Target, an HPt domain-containing protein from Pseudomonadota (possibly one domain of it): MQEIFLEIAETIEQLCELTKRWTAHEDIPKSQQHECRTLGRELHKIGGESLMREAFYVARGRNPAASVIQCYWDNIGDWRW
Starting binder, a 120-residue nanobody (VHH): QVQLQESGGGLVQAGGSLRLSCAASGSTFSIMMEGWYRQAPGKQRELLASINSRDSTYYADSVKDRFTISRDNAKNTVYLQINSLKPEDTAVYYCNSDYRSSNGRFLHYWGQGTQVTVSS

Structure prediction before any mutation:
């Protein structure tokens, strides 16, 4: 239980750090898109779409441009924008 | 090409209510998500509420029981009902919308903001 909460917190923080400097005006580098998808798959494995949405709103709350995450998580489980 | 126009702000006494509107014009293809933020002077912008294309909603804990987001697709308008207003709610309120264009690109738009001022 405690280990899973730490894993969740660390993965959400990694997503926030990845997307921290994203802007609405620039294309996101392919390497960062892939990293974003990797984090999405990790979140899905841990807690499904529900955890992915929680993480998404955390990242978007810190940086509104992170809303593009929705596109990079296409087809991960039941993820729908 | 998409323009968002907020309206419905103004001066209101504490305890009062306002309904903010965000009307979209231009191309409104695949709406992915719409949301409301606010920003008070000297403070960071704060996400308040979102609604996605399937009418699933999100609310920040700070406003969860007082604010309600809704959408009227016929009018291309998103609303934020803000009740039990407090002086702390004084801010410029912004709407934003995320679209996916016909060629699959992600498009992220902001309105210009509407001032809400709550007097004691």
């Amino acid at each position: 239980m405690q280990e899973i909460f730490l894993e969740i917190a660390e993965t959400i923080e990694q997503l926030c750090e990845l997307t921290k400097r994203w802007t609405a005006h620039e294309d996101i580098p392919k390497s960062q898109q892939h990293e974003c998808r990797t984090l999405g798959r990790e979140l899905h494995k841990i807690g499904g779409e529900s955890l992915m949405r929680e993480a998404f709103y955390v990242a978007r709350g810190r940086n509104p441009a992170a809303s593009v995450i929705q596109c990079y998580w296409d087809n991960i489980g039941d993820w729908r924008w | 090409q998409v323009q968002l126009q907020e309206s419905g702000g103004g001066l209101v006494q504490a305890g009062g209510s306002l309904r903010l509107s965000c009307a979209a014009s231009g191309s409104t293809f695949s709406i992915m998500m719409e949301g409301w933020y606010r920003q008070a002077p000297g403070k960071q912008r704060e996400l308040l509420a979102s609604i996605n294309s399937r009418d699933s909603t999100y609310y920040a804990d700070s406003v969860k029981d007082r604010f309600t987001i809704s959408r009227d697709n016929a009018k291309n308008t998103v609303y934020l009902q803000i009740n039990s207003l407090k002086p702390e709610d004084t801010a410029v309120y912004y709407c934003n919308s995320d679209y996916r264009s016909s060629n699959g690109r992600f498009l992220h738009y902001w309105g210009q903001g509407t001032q809400v001022t709550v007097s004691s």

Residues were numbered sequentially along each chain, not by an antibody scheme. Structures and binding effects alike were computed, by scoring interfaces that a model had generated; nothing was measured.

The target site was mostly helical. It offered aromatic F56 and Y57, basic R60, and a patch around S67, V68, Q70 and C71, with loop residues A24, D27, D74, R80 and W81 at its edges. On the starting binder, M32 and M33 (CDR1) covered greasy surface, S50 and N96 hydrogen-bonded to R60, and CDR3 supplied D98, R100, R105, F106 and H108. This design was the first baseline.

The first variant carried M33D + N52D. M33 (CDR1) packed on the target's F56, Y57 and R60; N52 (CDR2) only grazed the target's R53. The variant's predicted binding fell far below the baseline's. The model found no dependable placement for it, so new contacts could not be read. Acidic D33 probably gave up the greasy bulk that had suited F56 and Y57.

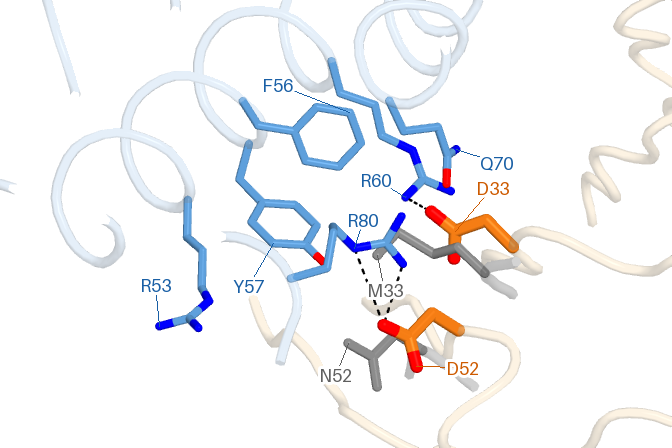
M33D and N52D in close-up, old side chains gray and new ones orange, with the target's R53, F56, Y57, R60, Q70 and R80 in blue. Each close-up shows one of several predicted models, with close polar atoms joined by dashes; only those that persist from model to model count as bonds in the text.

Next came Y58N + F106Y on the same baseline. Y58 (CDR2) packed on the target's Y57, and F106 (CDR3) sat against S67, V68 and C71. The variant was predicted to lose a great deal of affinity. Its pose was too uncertain to interpret. N58 was smaller and more polar than the ring it replaced, and Y106 brought a hydroxyl to a largely greasy contact; either could have contributed.

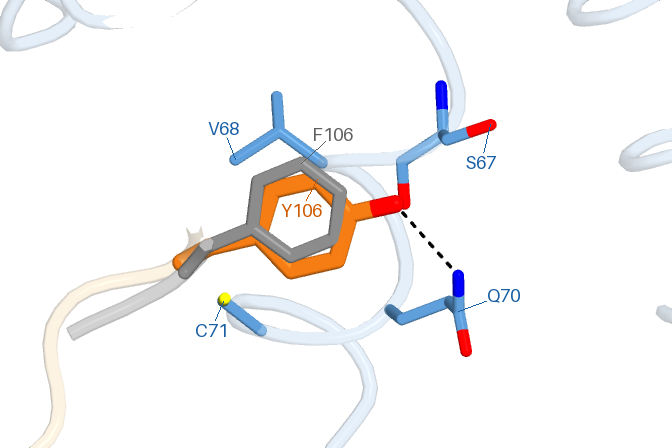
F106Y beside the target's S67, V68, Q70 and C71.

S30I + R100Y followed. S30 (CDR1) made slight contact with the target's W81, while R100 (CDR3) packed on C71 and W81 and formed a salt bridge with D74. The change was predicted to hurt binding badly, and no trustworthy interface emerged. Tyrosine could not supply the positive charge that had paired with D74, a plausible part of the cost.

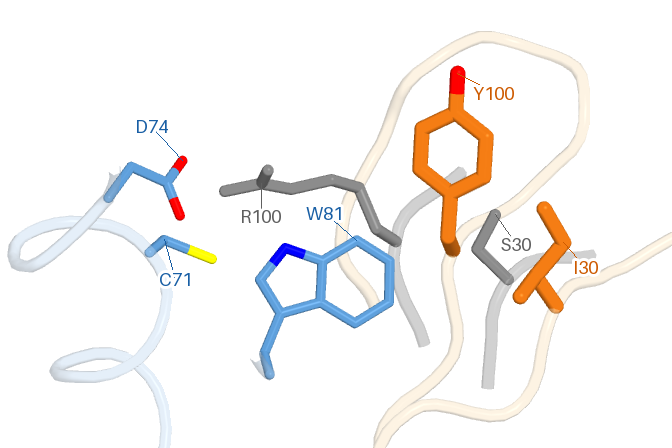
S30I and R100Y, laid onto the earlier design's pose, near the target's C71, D74 and W81.

The next variant joined I31L + R100W. I31 (CDR1) brushed the target's W81; R100 still held D74 and packed on C71 and W81. With both substitutions in the baseline, predicted binding declined sharply. Again the placement was unreliable. Tryptophan offered a large aromatic surface but no charge for D74, so the same inference applied, with I31L not ruled out.

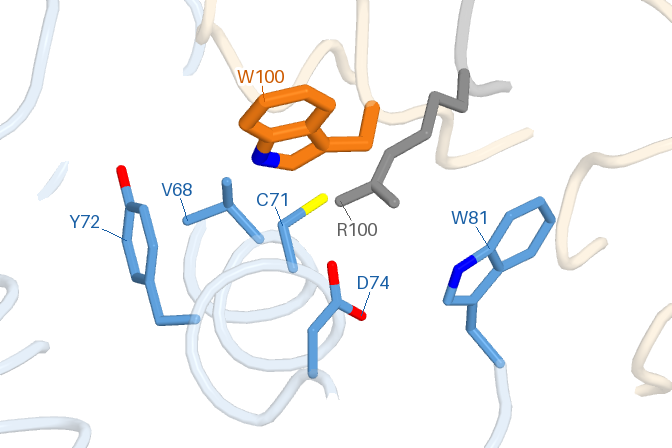
R100W, laid onto the earlier design's pose, near the target's V68, C71, Y72, D74 and W81.

N52V + Y58I returned to two CDR2 positions. N52 lightly touched the target's R53, and Y58 packed on Y57. So here's the deal with this variant: it was predicted to bind the target far better, and both substitutions were carried forward as the new baseline. The pose shifted. V52 packed on the target's R53 and its backbone hydrogen-bonded to R80, while I58 kept Y57. E34 gained salt bridges with R60 and R80 and a hydrogen bond to Q70; M32 left Q70 and C71, and M33 left F56. The added greasy and charged contacts probably outweighed those losses, but credit could not be divided between the two.

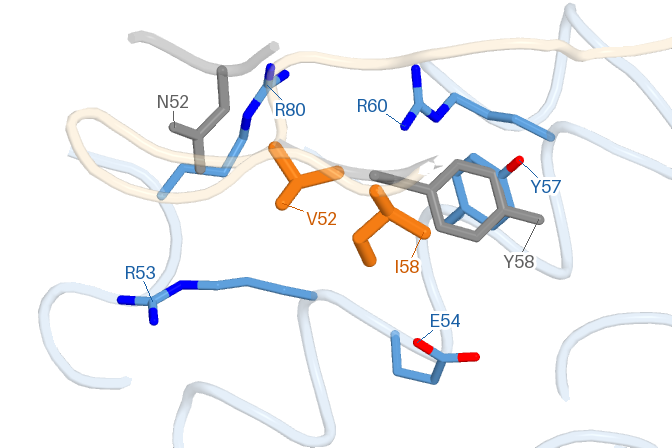
N52V and Y58I, the old binder laid onto the new pose, near the target's R53, E54, Y57, R60 and R80.

On that baseline, D55E + S101D was modelled. Neither D55 (CDR2) nor S101 (CDR3) had a steady contact with the target. The result was a binder predicted to grip the target less firmly than the baseline. E55 and D101 made no steady contact either, so the contacts did not explain the drop.

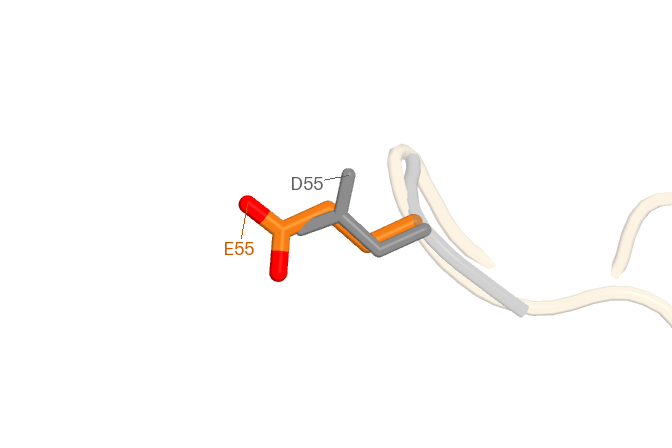
D55E in close-up, with no target residue close enough to be drawn.

Y59L + R100N came next. Y59 (CDR2) skimmed the target's Y57. R100 packed on C71, its side chain hydrogen-bonded to C71's backbone, and it held the salt bridge with D74. The variant's predicted binding fell short of the baseline's. L59 still skimmed Y57, but N100 had no steady contact. R105 gained a salt bridge with D27, while F106 lost S67 and H108 lost A24. Losing the charge pair with D74 was a likely contributor.

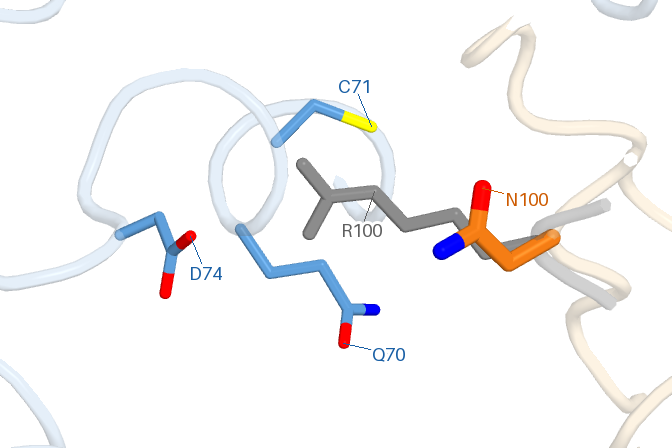
R100N near the target's Q70, C71 and D74.

S53R + Y59F was tried next. The binder's S53 (CDR2) packed on the target's R53 and R80, and Y59 just reached Y57. The variant was predicted to lose affinity heavily, with no pose worth reading. An arginine at binder position 53 would have brought positive charge towards two target arginines, so repulsion was a reasonable suspicion.

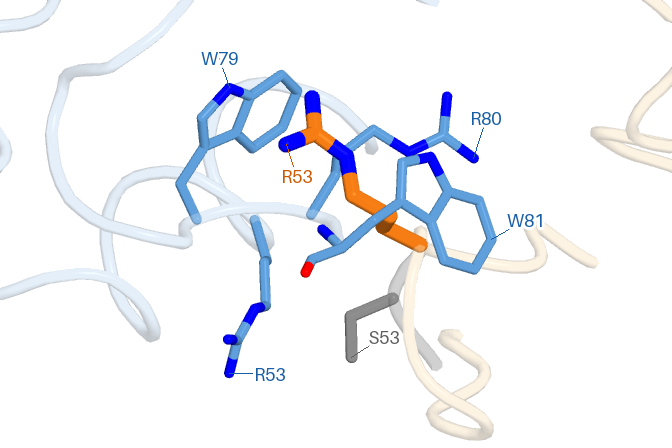
S53R, laid onto the earlier design's pose, near the target's R53, W79, R80 and W81.

G35N + S56G paired CDR1 with CDR2. G35 had no steady contact, and S56 touched the target's R53 only lightly. The change was predicted to help binding, a plain gain, and both substitutions joined the baseline. N35 hydrogen-bonded to R60, and G56 lay lightly against W81. M32 packed on Q70 and C71 again and its backbone hydrogen-bonded to R80, though it left W81; E34 lost its contacts with R60 and Q70. The polar N35 side chain probably helped engage R60, but S56G was not tested apart from it.

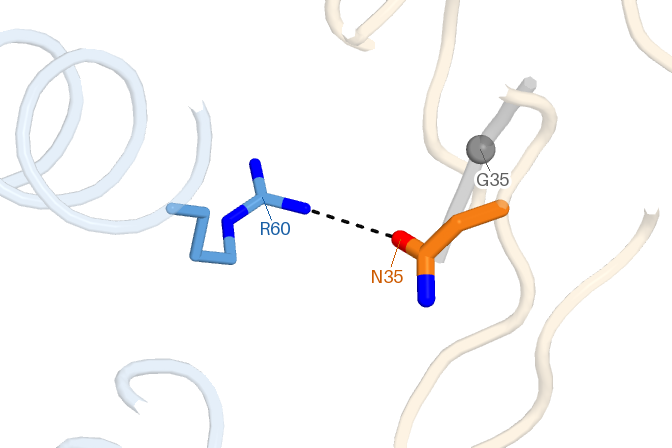
G35N near the target's R60.

S101D reappeared, now with H108L. S101 still had no steady contact; H108 (CDR3) packed on the target's A24 and hydrogen-bonded to S67. With both introduced, predicted binding dropped steeply. The pose moved, and neither D101 nor L108 held a steady contact. Leucine's side chain could not hydrogen-bond to S67, which may explain part of the loss.

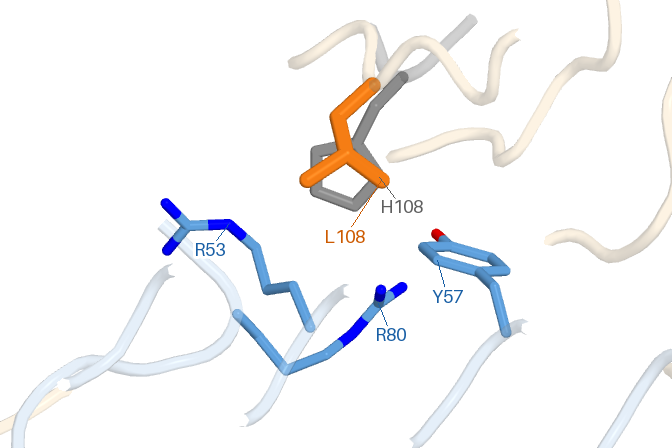
H108L, the old binder laid onto the new pose, near the target's R53, Y57 and R80.

M32L + G56V followed. M32 packed on the target's Q70 and C71 while its backbone hydrogen-bonded to R80; G56 was in slight contact with W81. So here's the deal with this variant: it was predicted to bind the target far worse. The modelled placement was not dependable. Leucine was also greasy, so loss of hydrophobic character was not the answer; its different shape, or valine's added bulk at 56, might have been.

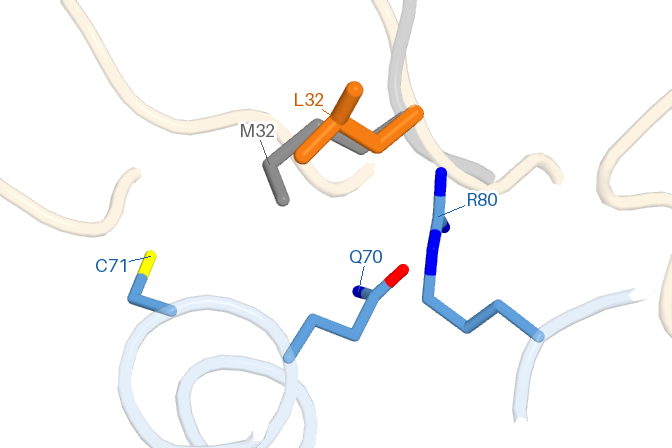
M32L, laid onto the earlier design's pose, near the target's Q70, C71 and R80.

The next variant was G56T + I58F. G56 was lightly placed against W81, and I58 packed on the target's Y57 and W81. The outcome was a binder predicted to hold the target much less firmly. T56 packed on W81, as did F58, but F58 no longer packed on Y57. H108 gained A65 and M32 lost C71. The extra W81 contact apparently did not compensate for the packing lost elsewhere.

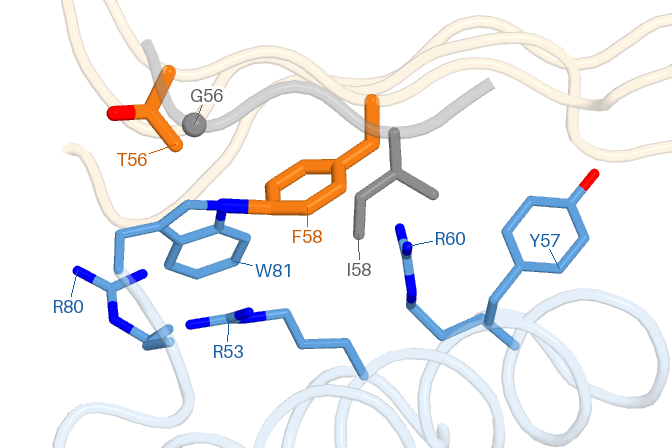
G56T and I58F near the target's R53, Y57, R60, R80 and W81.

S50Q + S53F altered two CDR2 serines. S50 hydrogen-bonded to the target's R60, and S53 made marginal contact with W81. The variant's predicted binding trailed the baseline's by a wide margin, and its interface could not be resolved. Both new side chains were much larger than serine, so crowding was possible.

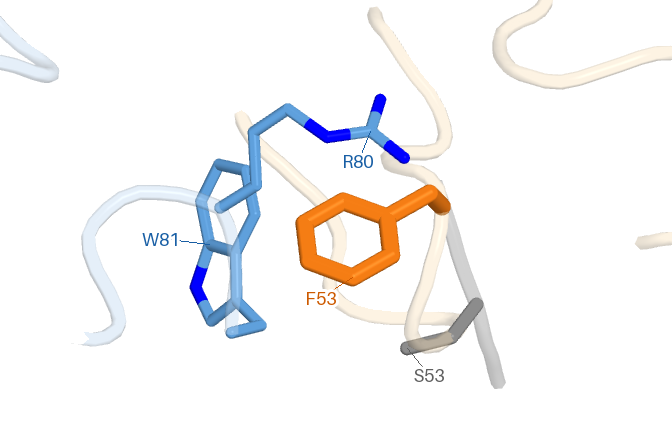
S53F, laid onto the earlier design's pose, near the target's R80 and W81.

S50N + Y59W kept attention on CDR2. S50 held its hydrogen bond to R60, and Y59 lay at the fringe of Y57. The variant was predicted to lose much of its affinity, without a credible pose. Asparagine was polar like serine but larger, so size may have mattered at 50; tryptophan's added bulk was an equally open explanation.

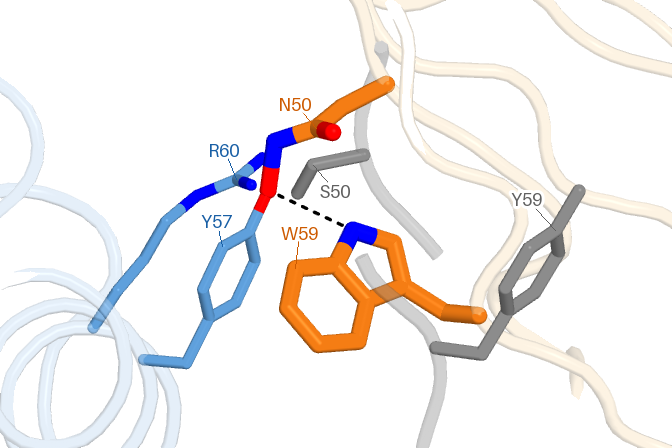
S50N and Y59W near the target's Y57 and R60.

S50N was then paired with D98Q. S50 bonded to R60 as before, and D98 (CDR3) hydrogen-bonded to the target's S67 and Q70. The change was predicted to hurt binding severely, and the model gave no firm interface. Glutamine was polar but longer and uncharged, so it may have been a poor stand-in for aspartate.

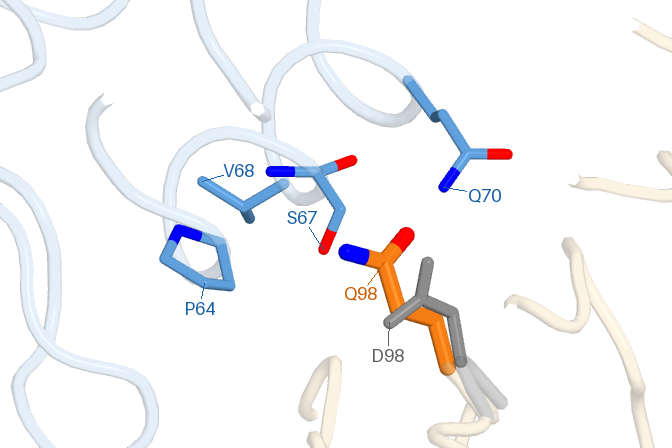
D98Q, laid onto the earlier design's pose, near the target's P64, S67, V68 and Q70.

G56Q + Y59R came next. G56 rested lightly by W81, and Y59 scarcely met Y57. When the pair entered the baseline, predicted binding declined greatly. Q56 packed on W81, but R59 had no steady contact; M32 lost C71 and M33 lost Q70. Another positive charge near an arginine-rich site may have been unwelcome.

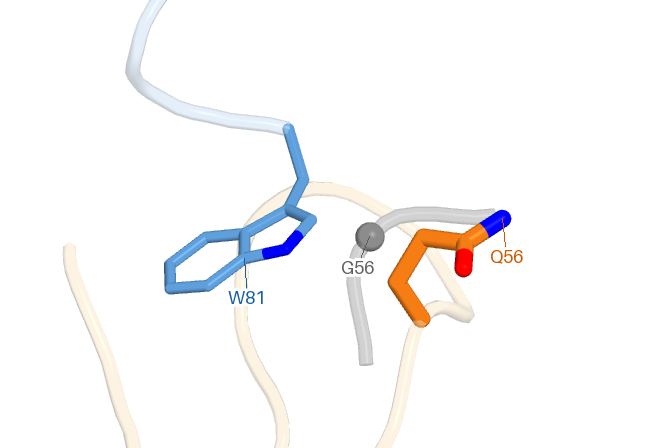
G56Q near the target's W81.

M32D + D98V swapped character at both positions. M32 packed on Q70 and C71, with its backbone bonded to R80; D98 hydrogen-bonded to S67 and Q70. So here's the deal with this variant: it was predicted to bind the target much worse, in no settled pose. Aspartate lacked methionine's greasy reach, and valine's side chain could not hydrogen-bond.

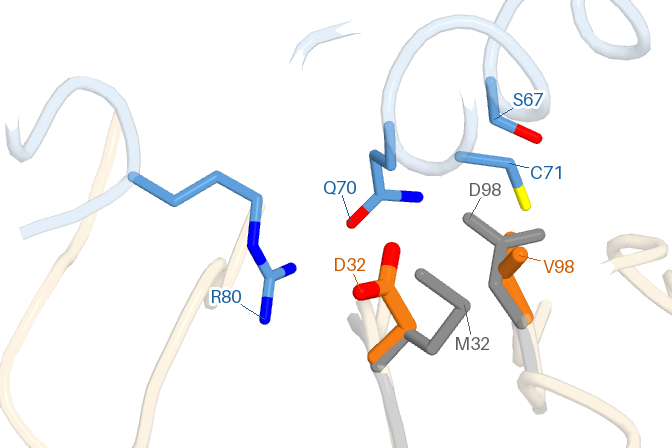
M32D and D98V, laid onto the earlier design's pose, near the target's S67, Q70, C71 and R80.

S53T + Y59I was a milder pair. S53 glanced against W81, and Y59 against Y57. It yielded a binder predicted to grip the target less firmly than the baseline. Neither T53 nor I59 kept a steady contact. R105 gained a salt bridge with E26, but M32 lost C71 and H108 lost A24; those packing losses may have outweighed the gain.

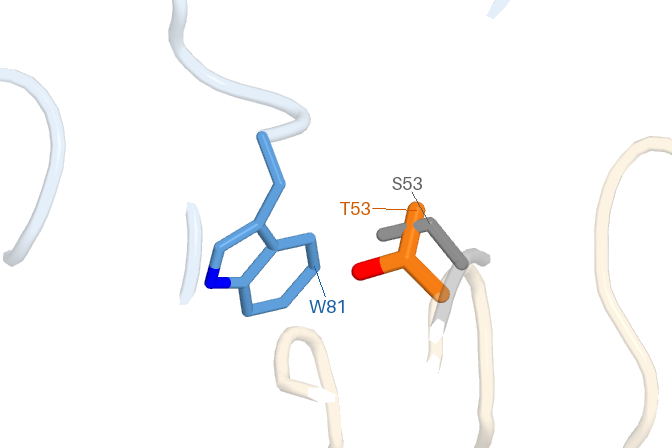
S53T near the target's W81.

S50G + Y59Q was then tested. S50 hydrogen-bonded to R60, and Y59 had only a faint contact with Y57. The variant's predicted binding was far below the baseline's, and no reliable pose appeared. Glycine had no side chain with which to replace serine's bond to R60, a likely but unisolated cost.

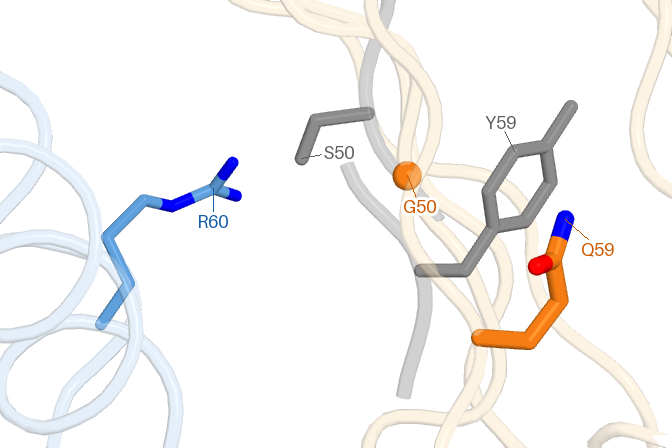
S50G and Y59Q near the target's R60.

The baseline from G35N + S56G therefore remained the overall best. It differed from the start by G35N, N52V, S56G and Y58I, and was predicted to bind far better, with moderate confidence in its interface.

Final binder: QVQLQESGGGLVQAGGSLRLSCAASGSTFSIMMENWYRQAPGKQRELLASIVSRDGTIYADSVKDRFTISRDNAKNTVYLQINSLKPEDTAVYYCNSDYRSSNGRFLHYWGQGTQVTVSS

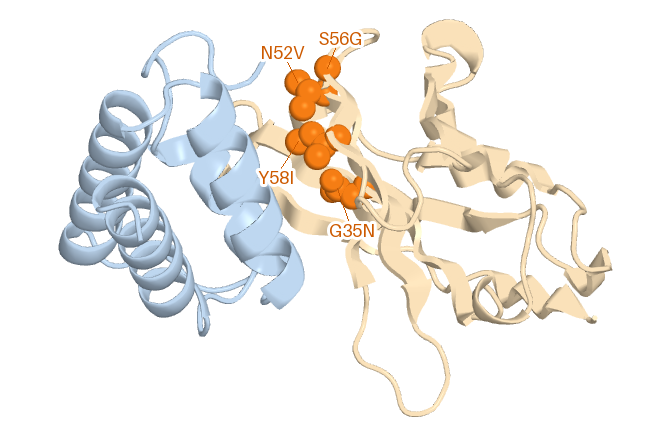
The whole final complex, target pale blue and binder pale orange, with the side chains that differ from the start shown as orange spheres.

Taken together, the predictions favored a binder that matched both the greasy and the charged parts of this target. In CDR1, they favored methionine at 32 and 33 against the helical surface, and asparagine at 35 for R60. In CDR2, V52 and I58 supplied compact greasy contacts near W81 and Y57, while a small serine at 50 reached R60; glutamine, asparagine and glycine there all came with large predicted losses. In CDR3, D98 served S67 and Q70, R100 served D74, F106 covered S67, V68 and C71, and H108 joined A24 and S67. No uncharged replacement for R100 fared well. R105, opposite D27, was never varied.

The predictions advised against acids at 32 or 33, extra positive charge at 53 or 59, and added bulk at 56, even when it packed on W81. Y59 touched little, yet every variant that changed it lost ground, for reasons the contacts left unclear. Since all substitutions were tested in pairs, these remained leanings, not isolated effects.